# Substitutions in a minibinder against an ArsR family regulator

The target is an ArsR family transcriptional regulator from Anaerolinea.

Target sequence: MRTKKVKEESIFETQAGVFKLLAHPARLKILALLREGEECVCHMEAMLGYRQAYLSQQLALLREAGVLEMRREGWNVYYRVARPEVYAIIDAAHSVGGSLDDLRRWEEKKKTCECPKCCRARGETPSGEETPLTLAE

Starting binder: HIELIKELFKKYSPEEVFEILAEKAEDIIDEFAKENKLSKYQKSQIADMAFLYIYDILEYFKKELEQ

A model of the two together, with the target as the first chain:
Amino acid sequence: MRTKKVKEESIFETQAGVFKLLAHPARLKILALLREGEECVCHMEAMLGYRQAYLSQQLALLREAGVLEMRREGWNVYYRVARPEVYAIIDAAHSVGGSLDDLRRWEEKKKTCECPKCCRARGETPSGEETPLTLAE
Amino acid sequence: HIELIKELFKKYSPEEVFEILAEKAEDIIDEFAKENKLSKYQKSQIADMAFLYIYDILEYFKKELEQ
Repeated sequence: MRTKKVKEESIFETQAGVFKLLAHPARLKILALLREGEECVCHMEAMLGYRQAYLSQQLALLREAGVLEMRREGWNVYYRVARPEVYAIIDAAHSVGGSLDDLRRWEEKKKTCECPKCCRARGETPSGEETPLTLAE
Repeated sequence: HIELIKELFKKYSPEEVFEILAEKAEDIIDEFAKENKLSKYQKSQIADMAFLYIYDILEYFKKELEQ
């Protein structure tokens, strides 16, 4: 019985851990960027302006918690939300204490990014994937 | 090795230990990127993987120290 039963403090510590995970502005910004789909760290760095080491540490925290998962494709690493249920919590927080106008203003401020996705959107060849001129010409 | 990382945790916070190791990894990656003419994107991807490994290693040792 005791070994099969989750201790009462373990239940509430687990719940508190979820709130602690989300009670961090940098992690909330990361989740906001990932709402529309997976992104690479380079794109998130360009959008958020954090040092990459700091950003990578926050991503690792979210991955360790099971909220994010990563996908590798060659040298490319992409992050995506594994537990979209967190957005229900985040949205409820906006409804209680936030301003949707402030969030919209934040989202409208964008920066250029040199990741393959952004380069292709601009009609450019991603850096480091260019065809060797001596061969193609 | 293990004892070196344990000594770092005695002197520094987990965030500081990560920063110390991340800074050294950045130096190595910067040099590697110059030598191989990597794009900003390629360098960023390599650095992200390095920081992830540092994070995972430090989490492992944090759990060992709790025992």

All structures and binding changes here are computed predictions, with none measured experimentally.

## Design 1

Problem: Binder E19, in the second helix, forms a salt bridge with target R51, and Q45, in the third, hydrogen-bonds to the backbone of target V77. Does E19K/Q45N leave predicted binding unchanged?

Solution: No, predicted binding goes down. K19 finds no stable partner, and the shorter N45 bonds to target N76 instead. Either substitution could be responsible, and the starting binder remains the parent sequence.

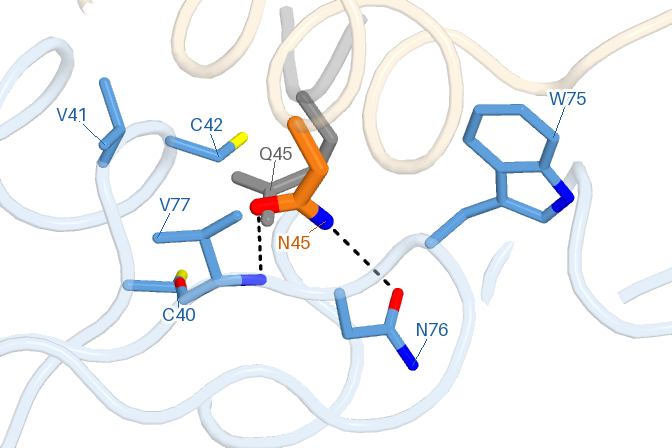
Q45N near target N76 and V77, with the old side chain gray, the new one orange and target residues blue. In every panel, a dashed line is a polar contact in that particular model; the discussion ignores those that don't recur across predictions.

## Design 2

Problem: In the binder's third helix, K40 has no lasting contact, while D48 packs against target V41 and Y79 and hydrogen-bonds to target S56 and Y79. How would K40F/D48S fare against the parent sequence?

Solution: Likely worse. F40 reaches target E45 and A46, but S48 gives up both hydrogen bonds, gaining a backbone bond to target Q52. The new packing may not repay the lost polar contacts.

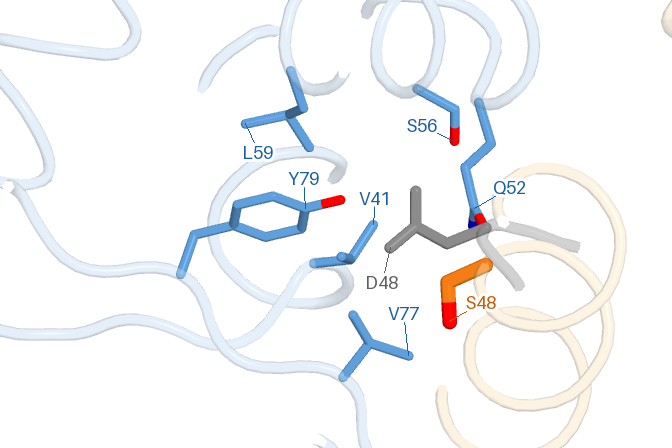
D48S among target V41, Q52, S56 and Y79.

## Design 3

Problem: Binder M49 rests on target strand residues M70 and V77, and L52, a helical turn away, on target A60, R63 and M70. Should M49F/L52P be considered a gain-of-binding variant?

Solution: No, it is predicted to lose binding. The pose shifts, F49 moves to target R72 and W75, and P52 retains only M70. Proline may distort the helix, though its effect is not isolated.

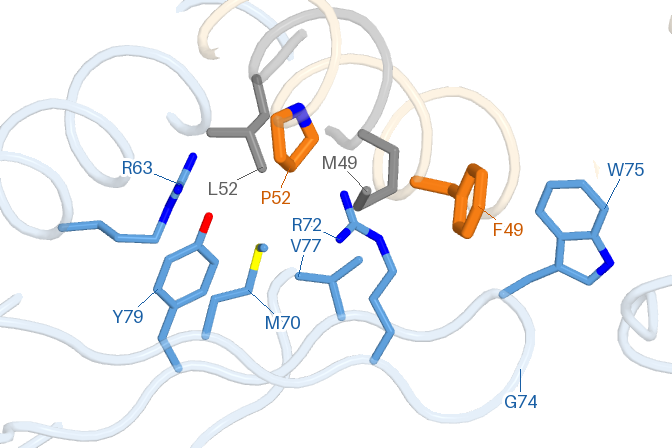
M49F/L52P beside target M70, R72 and W75.

## Design 4

Problem: Binder D48 sits against target V41, bonded to target S56 and Y79. Does D48F do anything to predicted binding?

Solution: Yes, it weakens it sharply, and the complex cannot be modelled reliably. A bulky ring that cannot replace those hydrogen bonds probably suits this partly polar site poorly.

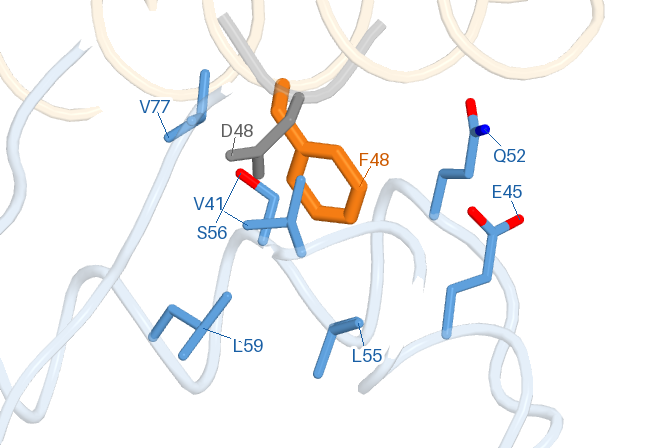
D48F with target V41, Q52 and S56.

## Design 5

Problem: Binder K40 has no consistent target partner. Is predicted binding preserved, improved or reduced following K40E?

Solution: Preserved, approximately, and the parent sequence stands. E40 also lacks a partner, which may be why the charge reversal matters little. Contacts of binder Y41 with target C40 and binder I46 with target W75 disappear, suggesting that both are dispensable.

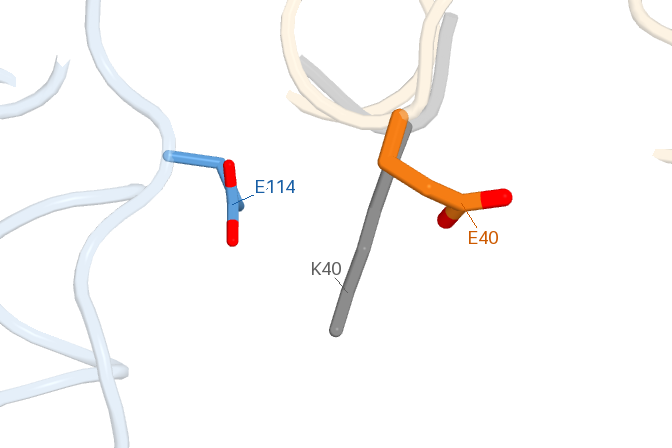
K40E near target E114.

## Design 6

Problem: Binder A22, in the second helix, just grazes target A53. Does A22P leave predicted binding unchanged?

Solution: No, predicted binding falls steeply, and no dependable pose emerges. Proline lacks the backbone amide hydrogen that a helix needs, so it may disrupt this face of the binder.

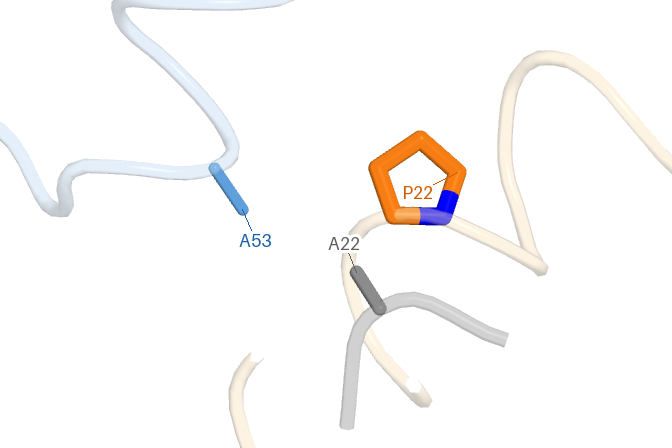
A22P opposite target A53.

## Design 7

Problem: Binder D48 hydrogen-bonds to target S56 and Y79, while D56, further along the same helix, pairs with target R63. How would D48L/D56S compare with the parent sequence?

Solution: Likely much worse, with the binder's placement uncertain. Leucine is close to aspartate in size but nonpolar, and serine is uncharged. Losing both carboxylates plausibly hurts, though their shares cannot be separated.

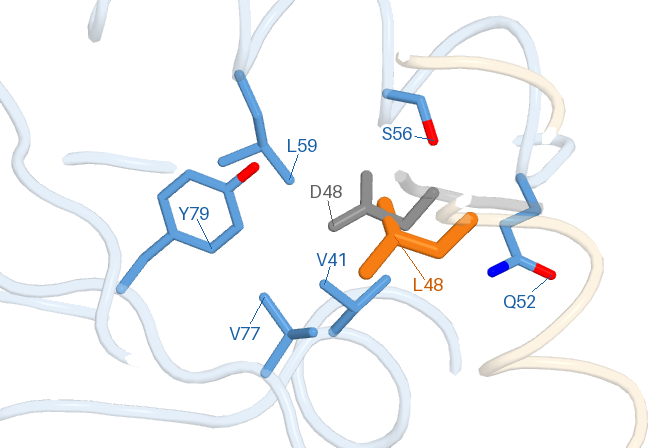
D48L amid target V41, S56 and Y79.

## Design 8

Problem: Binder F18, in the second helix, lies against target helix residues A53 and Q57. Should F18I be considered a gain-of-binding variant?

Solution: No, it is predicted to lose a great deal of binding, and no trustworthy pose is found. Both residues are hydrophobic, so the flat ring's shape and reach probably matter.

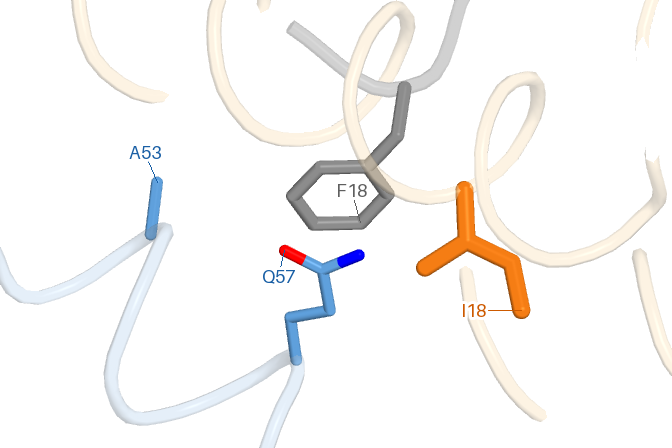
F18I facing target A53 and Q57.

## Design 9

Problem: Binder F51, in the third helix, covers target Q52, A53 and S56. Does F51M alter predicted binding at all?

Solution: Yes, it weakens it. M51 keeps A53 and S56 but lets go of Q52. A slender, flexible chain seems to cover this patch less well than a ring.

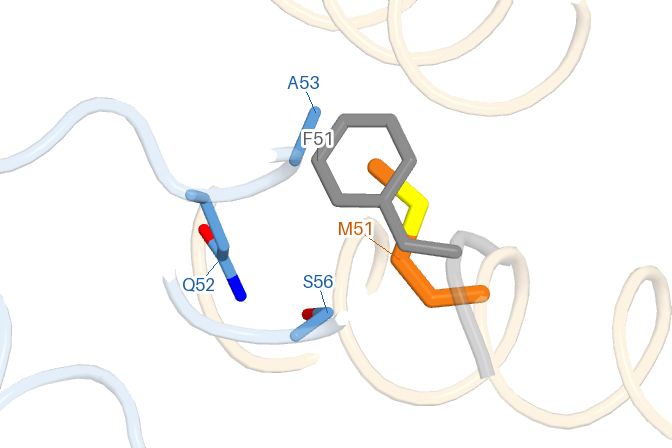
F51M against target Q52, A53 and S56.

## Design 10

Problem: Binder S44, in the third helix, hydrogen-bonds to target Q52 through both backbone and side chain. Is predicted binding preserved, improved or reduced following S44D?

Solution: Reduced. D44 keeps the backbone bond, loses the side-chain bond and brings a negative charge close to target E45. Repulsion probably adds to the cost.

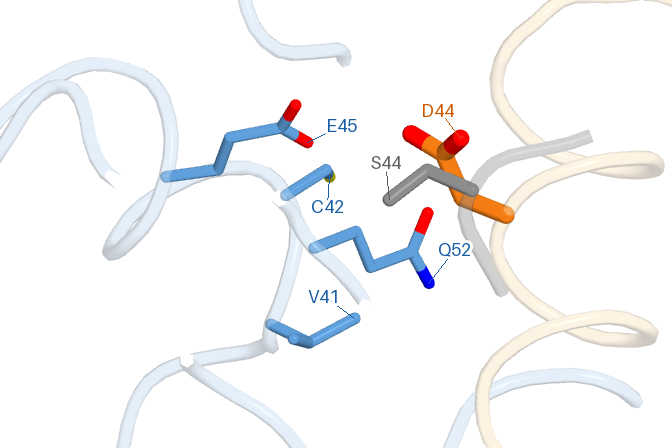
S44D near target E45 and Q52.

## Design 11

Problem: In the binder's third helix, Y55 packs against target A60, L61 and E64, and D56 pairs with target R63. Does Y55E/D56E leave predicted binding unchanged?

Solution: No, predicted binding drops heavily, leaving no reliable pose. Trading a ring for an acid beside target E64 looks more damaging than lengthening the aspartate, but neither is tested alone.

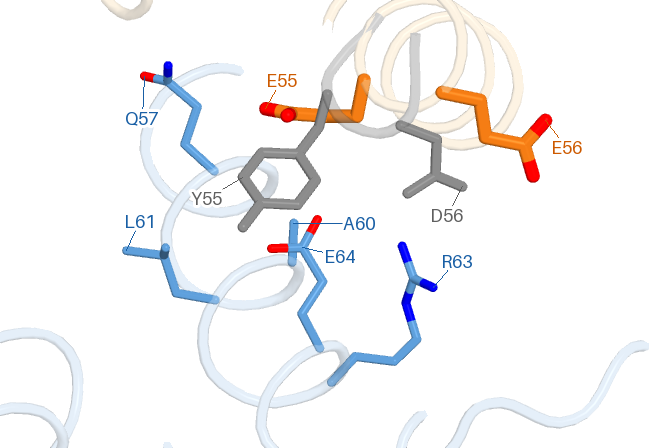
Y55E/D56E alongside target A60, L61, R63 and E64.

## Design 12

Problem: Binder E19 pairs with target R51, while A47, in the third helix, only brushes target Q52. How would E19L/A47K fare against the parent sequence?

Solution: Likely better, and it becomes the new parent sequence. L19 trades the salt bridge for packing on target A53, Y54 and Q57, and the longer K47 lies against Q52. Binder E15, F18 and A22 also gain contacts along that target helix. Broader packing may explain the gain, with credit undivided between the substitutions.

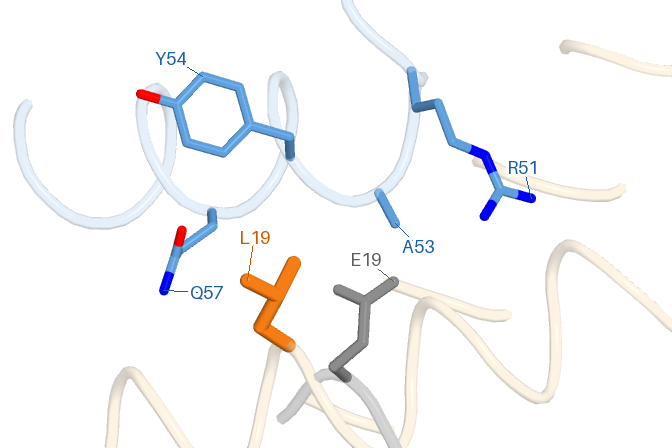
E19L with target R51, A53, Y54 and Q57.

## Design 13

Problem: In the new parent sequence, binder D48 touches target V41 and V77 and hydrogen-bonds to target Q52. Should D48S be considered a gain-of-binding variant?

Solution: No, it is predicted to lose binding. S48 still bonds to Q52 and touches V77, but no longer reaches V41. Together with the earlier substitutions here, this suggests that aspartate's size and polarity both count.

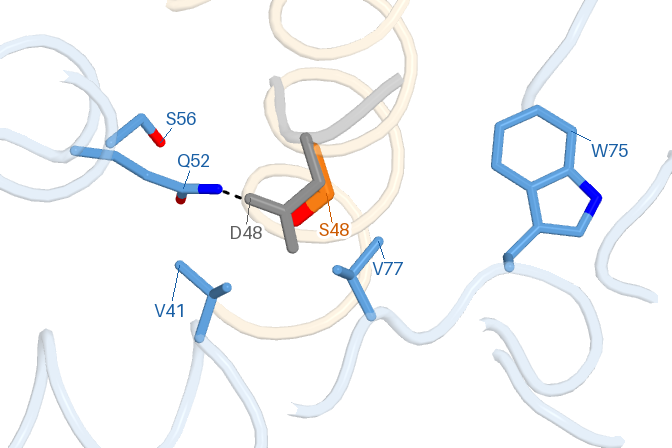
D48S between target V41, Q52 and V77.

## Design 14

Problem: Binder A22 now packs against target A53. Binder Y41, early in the third helix, contacts target C42, C115 and P116 and hydrogen-bonds to target N76. Does A22S/Y41H do anything to predicted binding?

Solution: Yes, it weakens it greatly. S22 scarcely meets A53, and H41 only skims C42, N76 and C115. Looser packing at either position could be the cause.

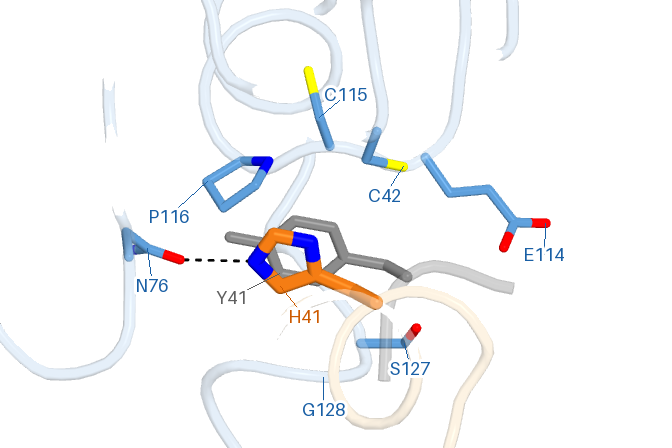
Y41H near target C42, N76, C115 and P116.

## Design 15

Problem: Binder Y41 packs against target C42, C115 and P116 while bonding to target N76, and L52 rests on target M70. Is predicted binding preserved, improved or reduced following Y41W/L52R?

Solution: Greatly reduced. W41 keeps the packing and adds target C40, but loses the hydrogen bond. R52 still touches M70 yet places a positive charge near target R72. Binder F18, L19 and A22 also lose contacts, so either substitution may be displacing the binder.

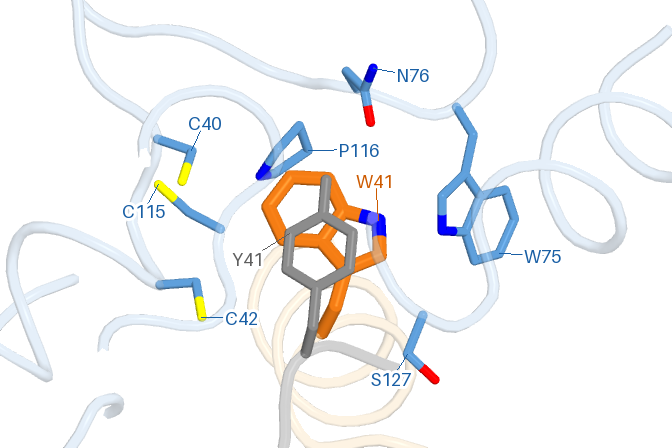
Y41W among target C40, C42, N76, C115 and P116.

## Design 16

Problem: Binder Y41 links target C42 and N76 with the target loop at C115. Does Y41H on its own leave predicted binding unchanged?

Solution: No, predicted binding goes far down. H41 holds C42 and the hydrogen bond to N76 but loses target C115 and P116, so that bond alone appears insufficient without the larger ring. This substitution could account for the loss in design 14, even without A22S.

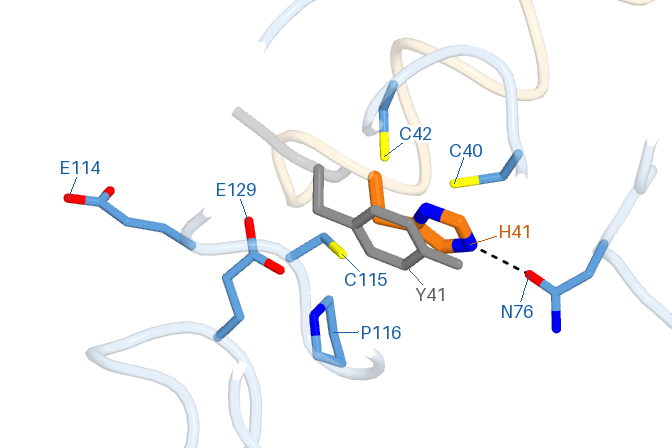
Y41H with target C42, N76, C115 and P116.

## Design 17

Problem: Binder E15, in the second helix, touches target L61 and makes a backbone hydrogen bond with target Q57. How would E15S compare with the parent sequence?

Solution: Likely better, and it becomes the parent sequence. S15 keeps both contacts and adds a side-chain hydrogen bond to Q57. The short hydroxyl seems better placed for this partner than the long carboxylate.

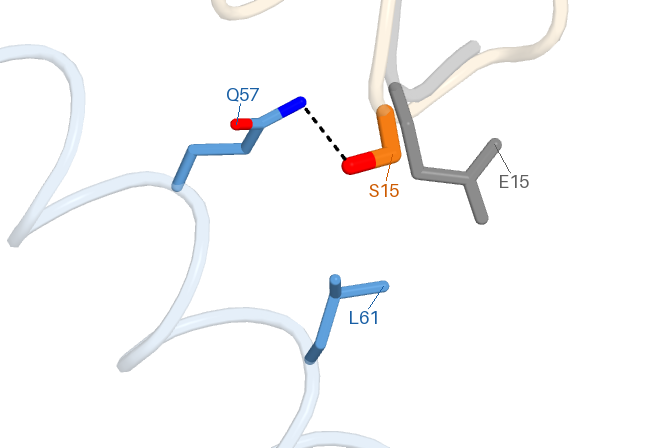
E15S beside target Q57 and L61.

## Design 18

Problem: Binder A22 sits against target A53. A turn away, E26 forms a salt bridge with target R51 and hydrogen-bonds to the backbone of target Q52 and A53, despite lying near target E45. Should A22E/E26Y be considered a gain-of-binding variant?

Solution: No, a large loss is predicted, with no credible pose. Glutamate may crowd the space that alanine fills, while tyrosine cannot reproduce the carboxylate's network. Either could be decisive.

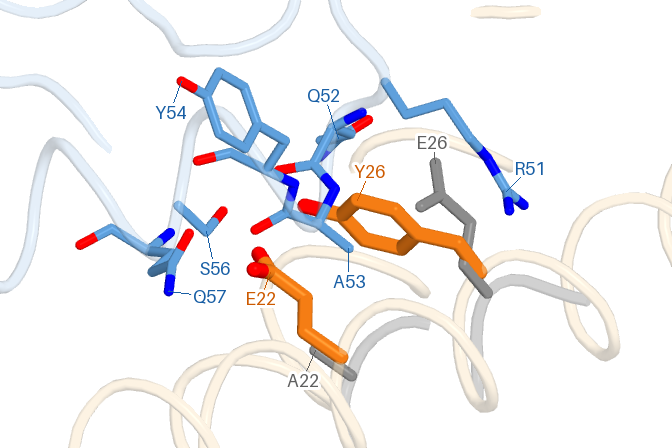
A22E/E26Y overlaid on the parent sequence's pose, near target R51, Q52 and A53.

## What the target wants from a binder

The best sequence is design 17, carrying E15S/E19L/A47K. It has a confidently modelled interface and is predicted to bind far better than the starting binder.

Final binder: HIELIKELFKKYSPSEVFLILAEKAEDIIDEFAKENKLSKYQKSQIKDMAFLYIYDILEYFKKELEQ

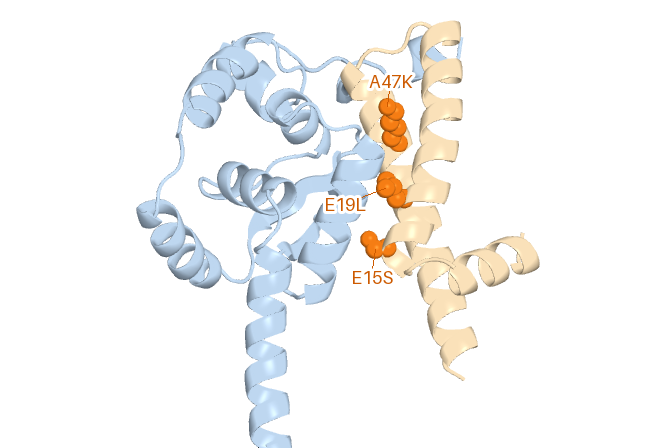
The final complex, with the target pale blue, the binder pale orange and the substituted side chains as orange spheres.

On the binder's second helix, the predictions favor a small hydrogen-bonding residue at 15 for target Q57, an aromatic ring at 18 and alanine at 22 against target A53. Leucine at 19 is favored in combination with lysine at 47. Binder E26, D27 and D30 pair with target R51, though none is tested alone.

On the third helix, they favor tyrosine at 41 to span target C42, N76 and P116, serine at 44 and aspartate at 48 to bond with target Q52, and phenylalanine at 51 to cover target Q52, A53 and S56. Binder M49, L52 and Y55 supply further packing, with weaker evidence for each. Position 40 tolerates charge reversal in the starting binder.

The predictions disfavor proline within these helices, smaller replacements for the rings at 18, 41 and 51, a smaller or nonpolar residue at 48, and an acid at 44 beside target E45. Paired substitutions also suggest caution with an acid at 55 or a positive charge at 52.